# Substitutions in a minibinder against a STAS domain-containing protein

The binder covers a mostly helical surface of its target, a STAS domain-containing protein. Leucine, isoleucine and phenylalanine side chains make much of this patch hydrophobic, while serines, aspartates and an asparagine offer polar contacts.

Target sequence: MAITSTVSPDGNQVTIYIQGRFDFSSHQDFRNAYEKLPKVPSQYRVDLQGTTYLDSSALGMLLLLRDYAGGEQSRIQVVNCSPDVKKILLISNFEQLFDIE

Starting binder, 76 residues: MRETLRELLAFFETGEYRDNPEEVFDLIWRIILEPEDGLSAAQTEYIHTIMRLFLGGPLAEHKRRRIIRLIRRLLQ

Predicted structure:
């Protein structure tokens, strides 16, 4: 399982890609993906196209990203959700906290 | 959901979460999925706060007590 990221040329947008399981085993890699950037971006994207499994720890990791990014001031998209992942995010009341596409 | 909340409470009261942190997430998962009509806004806020406190770093005693209080409020 791998977490990778790309940063826009101006450093203001980061996309974090989750491949495979998005669970507690990933928490340090996920935190590193947004904390160890050379510059704090103004916009975050979490791309779940490759995500095959997501649990409550992943939900918590997204909440920590939101706290890091400024809480209510944050701009976080969660994109490429499978129907099952999208249902989980909706049941968890995440659509008021994140831009879910 | 009440029985799952009691299990989660016991886990934090006994300190068992230190040996089995994955079980905490399994219990939270069940709490989110068990209600037929989903969680209320207040329940959601408590569950989200518990998740952030547990994942947000080493669990100092004051955070543990706060988690316990939140679980007890969910049981009321």
């Amino acid at each position: 399982m791998a977490i990778t990221s790309t940063v826009s040329p101006d450093g203001n947008q980061v996309t974090i890609y989750i491949q495979g399981r998005f669970d507690f085993s990933s928490h340090q890699d996920f935190r590193n993906a947004y904390e160890k950037l050379p510059k704090v971006p103004s916009q975050y994207r979490v791309d779940l196209q490759g995500t095959t499994y997501l649990d409550s720890s992943a939900l918590g990791m997204l909440l920590l990203l939101r706290d890091y990014a400024g809480g209510e001031q944050s701009r976080i998209q969660v994109v490429n959700c499978s129907p099952d992942v999208k249902k989980i995010l909706l049941i968890s009341n995440f659509e008021q906290l994140f831009d879910i596409e | 959901m009440r029985e799952t909340l009691r299990e989660l409470l016991a886990f934090f009261e006994t300190g068992e979460y230190r040996d089995n942190p994955e079980e905490v997430f399994d219990l939270i998962w069940r709490i989110i999925l068990e209600p037929e009509d989903g969680l209320s806004a207040a329940q959601t806020e408590y569950i989200h706060t518990i998740m952030r406190l547990f994942l947000g770093g080493p669990l100092a005693e004051h955070k543990r007590r706060r988690i316990i209080r939140l679980i007890r409020r969910l049981l009321q």

All structures and binding effects here are computed, and confirming them would take experiments.

The binder's second helix lies against target F24, D55, S56, S57 and I88. Its third helix covers the target stretch from S57 to D67 and reaches S92, N93 and F94. Each mutant is built on and compared with the current lead, initially the starting design.

## 1. F25->A/P35->A

Binder F25, in helix 2, rests against target F24 and S57, and its backbone hydrogen-bonds to S56. Loop residue P35 has no lasting target contact.

The pair is predicted to be strongly beneficial and becomes the current lead. A25 keeps the backbone bond, A35 grazes target I91, binder W29 gains target L54, and binder I32 and L33 reach target I88. Less bulk may let helix 2 settle closer, though neither substitution can be credited alone.

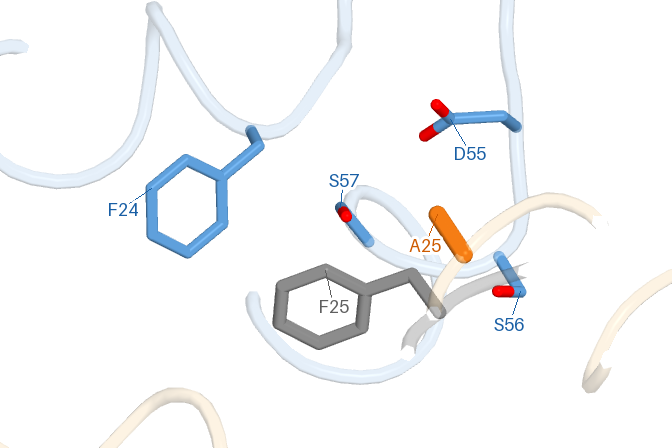
F25->A near target F24, D55, S56 and S57, with the old side chain gray, the new one orange and target residues blue. Each close-up shows one of several predicted models, with close polar atoms joined by dashes; the discussion ignores those that don't recur across predictions.

## 2. L33->K

Binder L33, in helix 2, touches target I88. Predicted affinity is essentially unchanged with lysine, so the current lead stays. K33 also meets I88, probably because its long hydrocarbon stem can stand in for leucine.

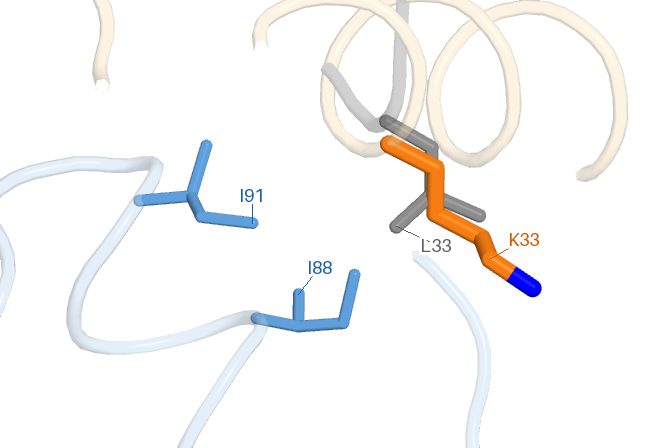
L33->K beside target I88 and I91.

## 3. L39->Q

Binder loop residue L39 lies against target S92, while its backbone hydrogen-bonds to N93 and the backbone of I91.

Glutamine is predicted to be strongly deleterious. Q39 holds none of these contacts, and new packing by binder E36 and T44 does not compensate. Leucine likely positions the loop so that its backbone can bond.

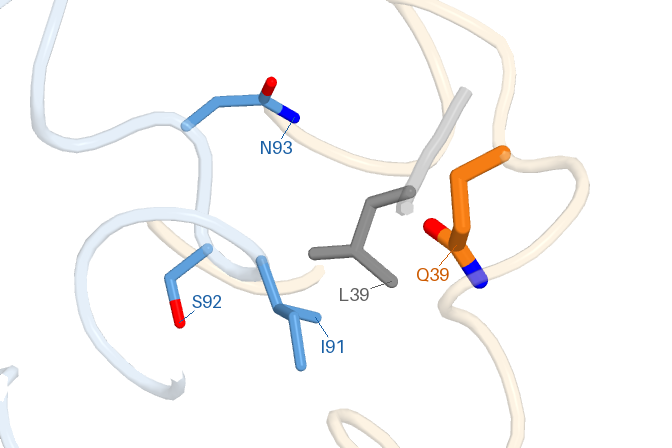
L39->Q beside target I91, S92 and N93.

## 4. A25->F/W29->F

Binder A25 makes a backbone hydrogen bond to target S56, and W29 covers target L54, D55, S56 and I88.

This mutant has lower predicted affinity. F25 recovers target F24 and S57, but F29 misses L54, and binder I32 and L33 leave target I88. This reversal of earlier gains fits a preference for a small residue at 25, although the smaller ring at 29 may contribute.

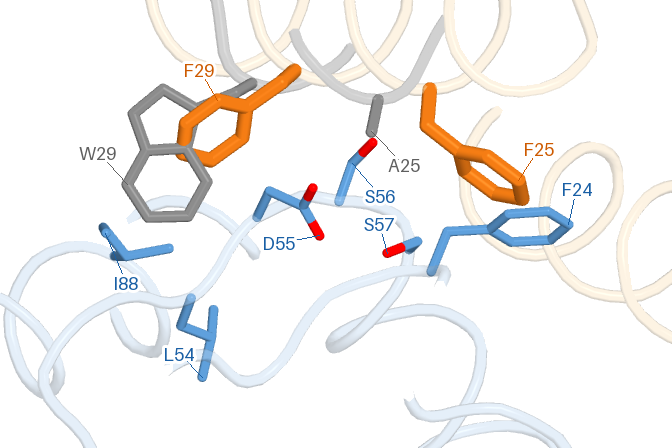
A25->F/W29->F with target F24, L54 to S57, and I88.

## 5. I28->E/H48->F

Binder I28, in helix 2, touches target S56. H48, in helix 3, sits against target L63 and F94 and hydrogen-bonds to the S92 backbone.

Predicted affinity is much lower. E28 hydrogen-bonds to S56, while F48 adds target L97 but cannot bond to S92. Either burying a charge or losing the histidine's bond could be responsible.

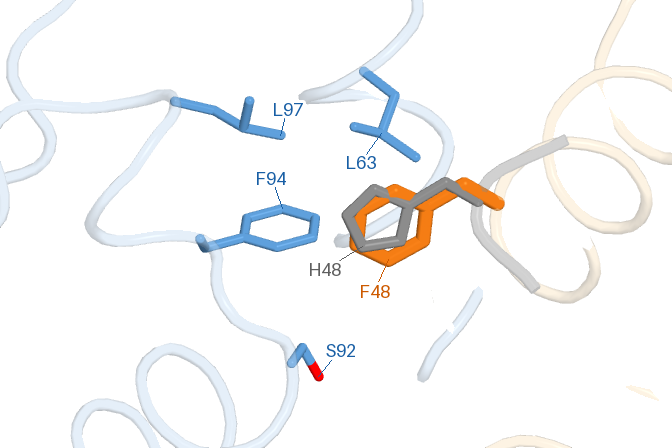
H48->F among target L63, S92, F94 and L97.

## 6. L55->M

Binder L55, in helix 3, contacts target F24, S57 and G60, with a backbone hydrogen bond to target R31.

Methionine is predicted to be beneficial, and this mutant becomes the current lead. M55 retains the packing and adds target H27, although the R31 bond disappears. A longer, unbranched side chain plausibly follows this surface more closely.

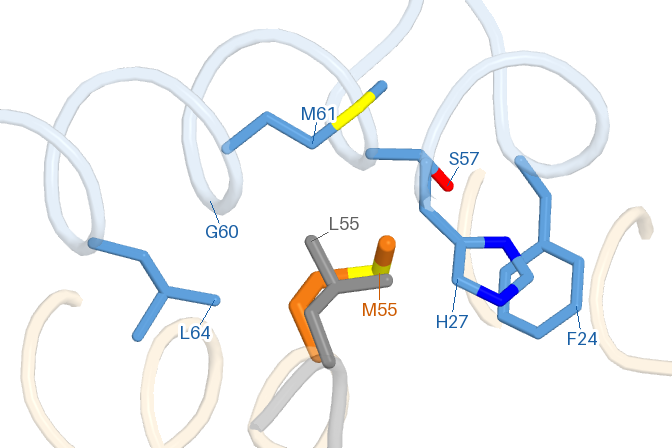
L55->M near target F24, H27, S57 and G60.

## 7. E36->P

Binder E36, in the loop after helix 2, only brushes target I91. The substitution is predicted to be deleterious. P36 makes no stable contact, but so small a loss explains little. Proline may restrict the loop's shape.

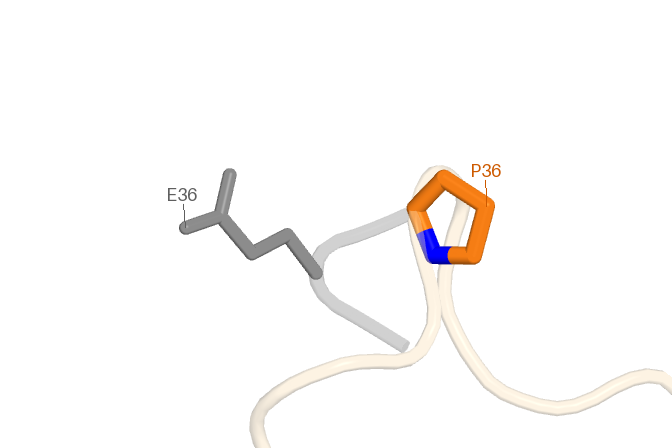
E36->P, with the old binder overlaid on the new pose and no target residue near enough to draw.

## 8. A60->S/R73->E

Neither binder A60, in a loop, nor R73, in helix 4, has a persistent target contact. The pair is predicted to be neutral and is not kept. Both new residues also stay off the target, which probably explains why even a charge reversal is tolerated.

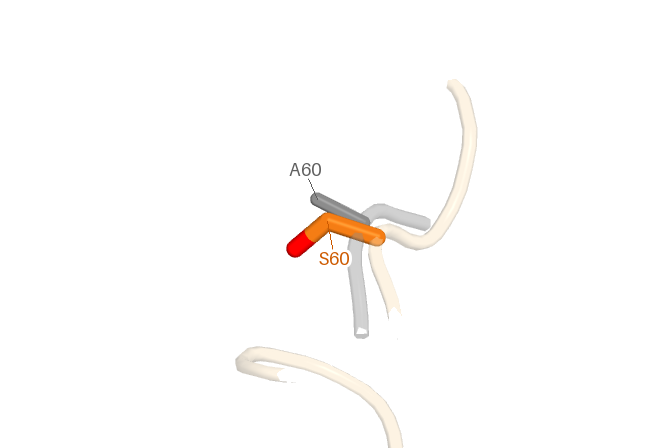
A60->S, with no target residue near enough to draw.

## 9. W29->Q/R65->Q

Binder W29 spans target L54, D55, S56 and I88, whereas R65, in helix 4, is outside the interface.

Predicted affinity stays level, and the current lead stands. Q29 touches D55 and I88 and hydrogen-bonds to the L54 and S56 backbone, while Q65 remains off the target. The polar bonds may offset the lost ring.

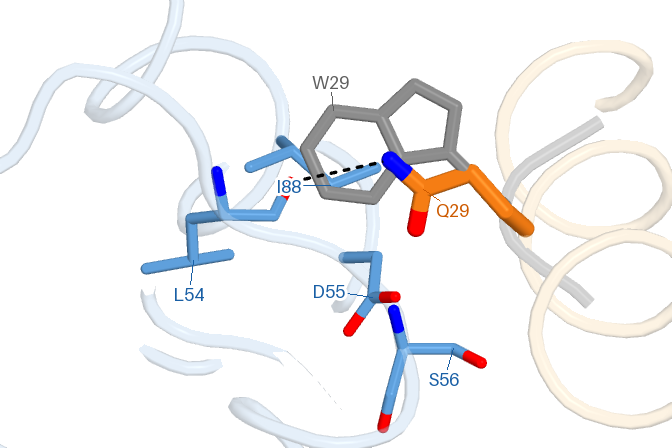
W29->Q beside target L54, D55, S56 and I88.

## 10. L39->Y/G56->Y

Binder L39 ties its loop to target I91, S92 and N93. Binder G56, just past helix 3, skims target L64.

The tyrosines together are predicted to be highly deleterious. Y56 settles against L64, but Y39 loses its hold on the target. The resemblance to L39->Q suggests position 39 as the cause, without clearing position 56.

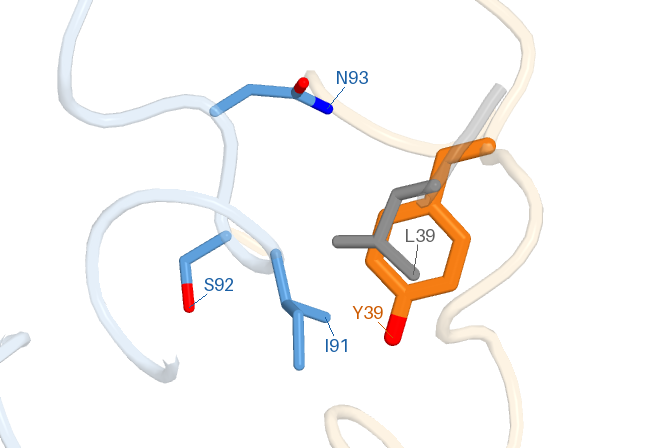
L39->Y near target I91, S92 and N93.

## 11. H48->W

Binder H48 combines packing against target L63 and F94 with its bond to the S92 backbone.

With tryptophan, predicted affinity is far lower. W48 retains only L63, and binder L39 loses target I91, S92 and N93. The larger ring probably does not fit and pushes the loop away.

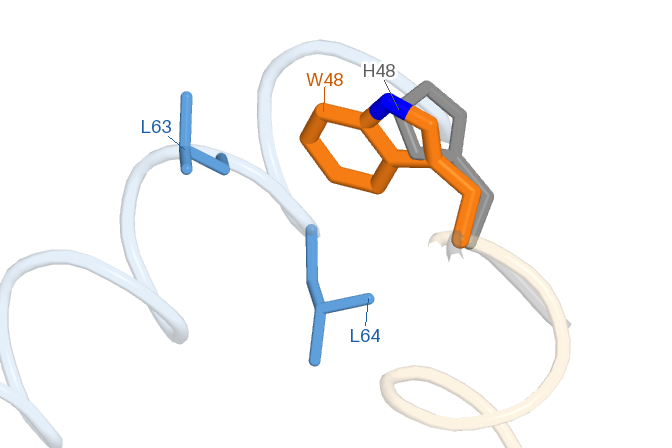
H48->W near target L63 and L64, with the old binder overlaid on the new pose.

## 12. W29->Q/M51->F

Binder W29 lies over target L54 to S56 and I88. M51, in helix 3, nestles among target L59, L63 and F94.

The combination is predicted to be strongly deleterious. Q29 again bonds to the target backbone. F51 gains target S56 and G60 but loses F94, and binder I32 leaves target I88 and S92. Since mutant 9 tolerates Q29, the rigid phenyl ring is the likelier cause.

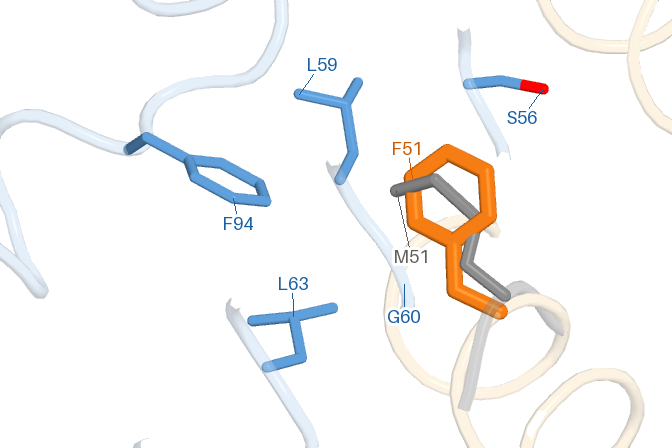
M51->F among target S56, L59, G60, L63 and F94.

## 13. A35->L/R52->F

Binder A35 lightly touches target I91. R52, in helix 3, runs along target L63 and L64 and forms a salt bridge with D67.

Predicted affinity is lower. L35 has no stable contact, F52 touches the arginine's partners without the salt bridge, and binder L39 loses its backbone bonds. The missing charge pair, a disturbed loop or both may be responsible.

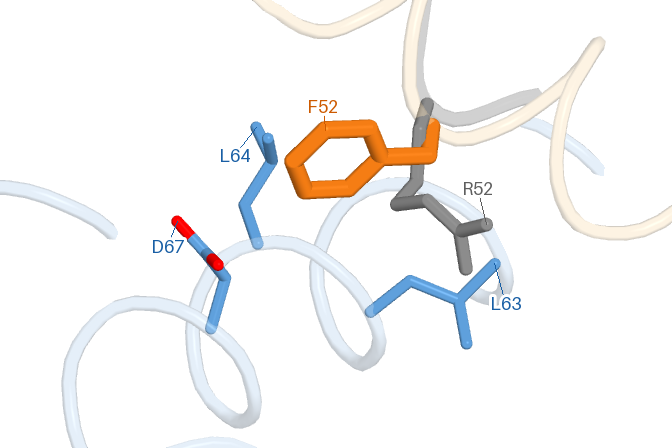
R52->F beside target L63, L64 and D67.

## 14. W29->Q

Binder W29, which contacts target L54, D55, S56 and I88, now changes alone. The substitution is predicted to be neutral, and tryptophan stays. Q29 loses I88 but bonds to the L54 and S56 backbone, apparently an even trade. This points to M51->F as the source of the loss in mutant 12.

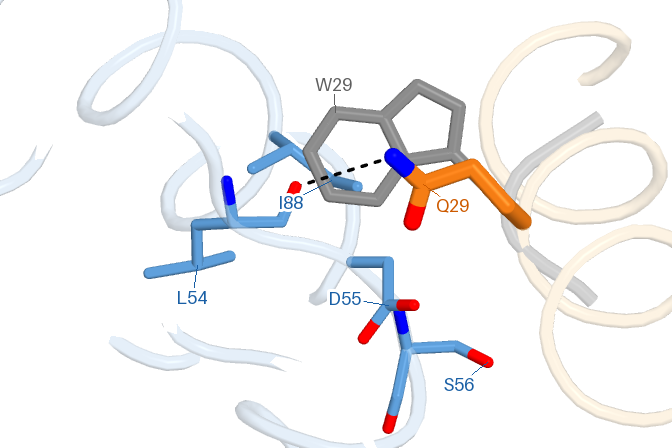
W29->Q with target L54, D55, S56 and I88.

## 15. H48->T

The ring of binder H48 links target L63, F94 and the S92 backbone. Threonine is predicted to be deleterious. T48 touches only L63 and is presumably too short to reach the others, so a smaller residue fails to replace histidine, as does a larger one.

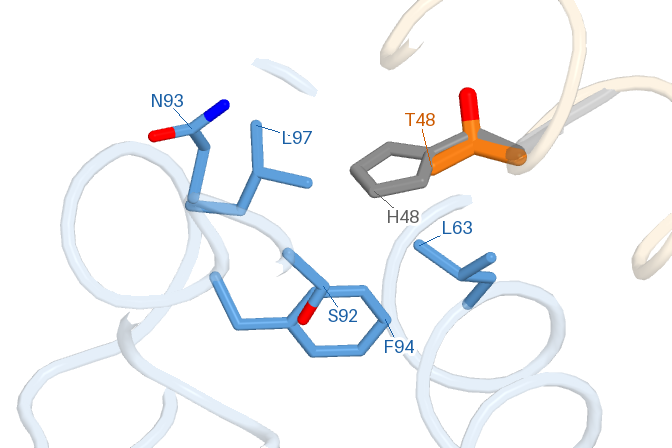
H48->T near target L63, S92 and F94.

## 16. R52->H/M55->Y

Binder R52 contacts target L63 and L64 and pairs with D67, while M55 meets target F24, H27, S57 and G60.

The mutant's predicted affinity is lower. H52 trades the salt bridge for a hydrogen bond and loses L64. Y55 bonds to target S56 and the S57 backbone but loses H27. The new bonds seem insufficient compensation, though the substitutions' effects cannot be separated.

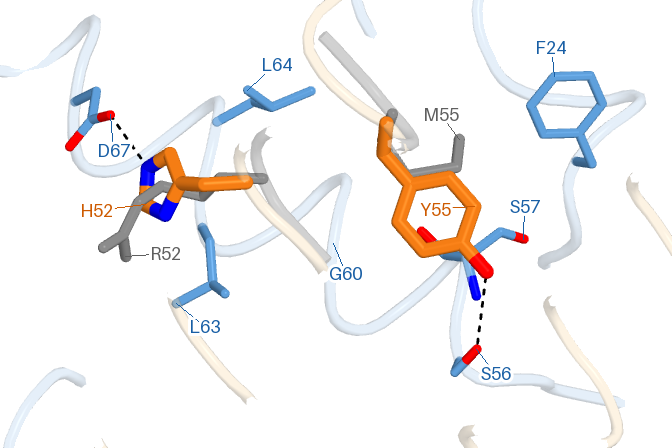
R52->H/M55->Y near target F24, S56, S57, L63 and D67.

## 17. I28->T/I32->R

In helix 2, binder I28 touches target S56, and I32 sits against target I88, I91 and S92.

This pair is predicted to be severely deleterious. The binder can no longer be placed reliably on the target, so its new contacts are unknown. Polar and charged side chains may disrupt the helix's hydrophobic face.

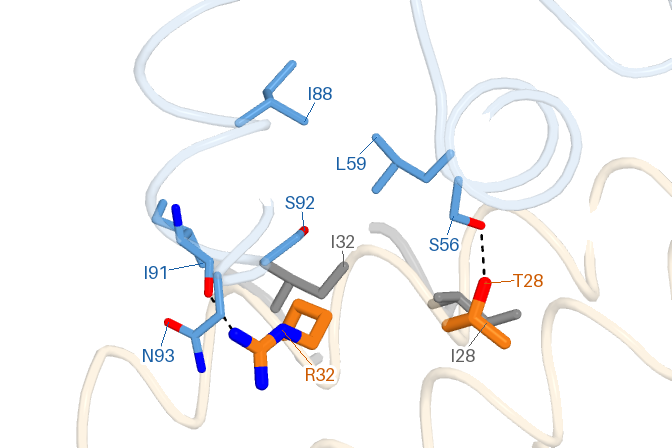
I28->T/I32->R with target S56, I88, I91 and S92.

## 18. L39->P

Binder L39 leans on target S92 and bonds through its backbone to I91 and N93.

Proline gives much lower predicted affinity. P39 only grazes I91 and N93, and binder I32 loses target I88 and S92. Proline lacks a backbone NH, but glutamine and tyrosine have one and also lose the bonds, so leucine's fit probably matters too.

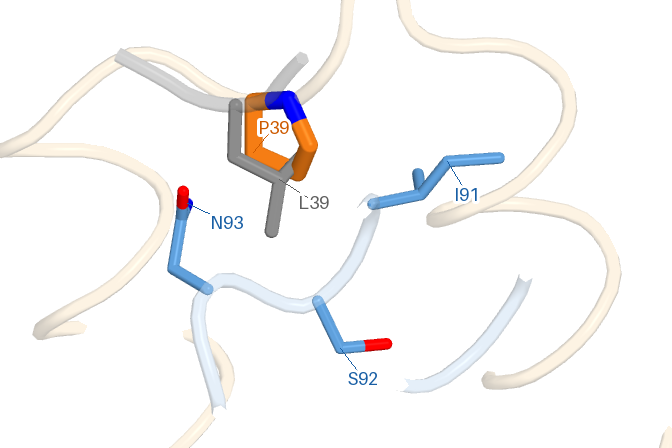
L39->P beside target I91, S92 and N93.

## The final design and what the target wants

The best design is mutant 6, carrying F25->A/P35->A/L55->M: MRETLRELLAFFETGEYRDNPEEVADLIWRIILEAEDGLSAAQTEYIHTIMRLFMGGPLAEHKRRRIIRLIRRLLQ

Its predicted affinity is far higher than that of the starting binder, and its interface is modelled with confidence.

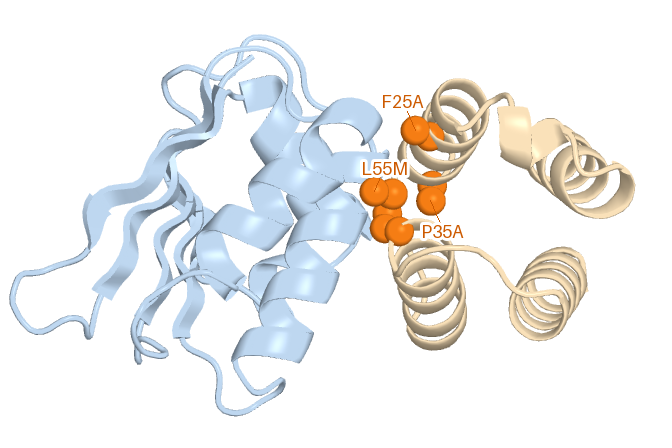
The final complex, with the target pale blue, the binder pale orange and side chains that differ from the start as orange spheres.

The predictions favor closely fitted hydrophobic side chains supported by specific polar bonds. On the binder, leucine at 39 holds the loop against target I91 to N93, and histidine at 48 both packs and bonds to the target S92 backbone. Flexible methionines suit position 51, against target L59, L63 and F94, and position 55, against target F24 and H27.

Paired substitutions suggest, less firmly, alanine at binder positions 25 and 35, isoleucine at 28 and 32, and arginine at 52 opposite target D67. Position 29 accepts tryptophan or glutamine, 33 accepts leucine or lysine, and the changes tried at 60, 65 and 73 appear tolerated.

The predictions disfavor replacing binder L39 or H48, a phenyl ring at 51, and proline at 36. New contacts seldom make up for disturbing these anchors.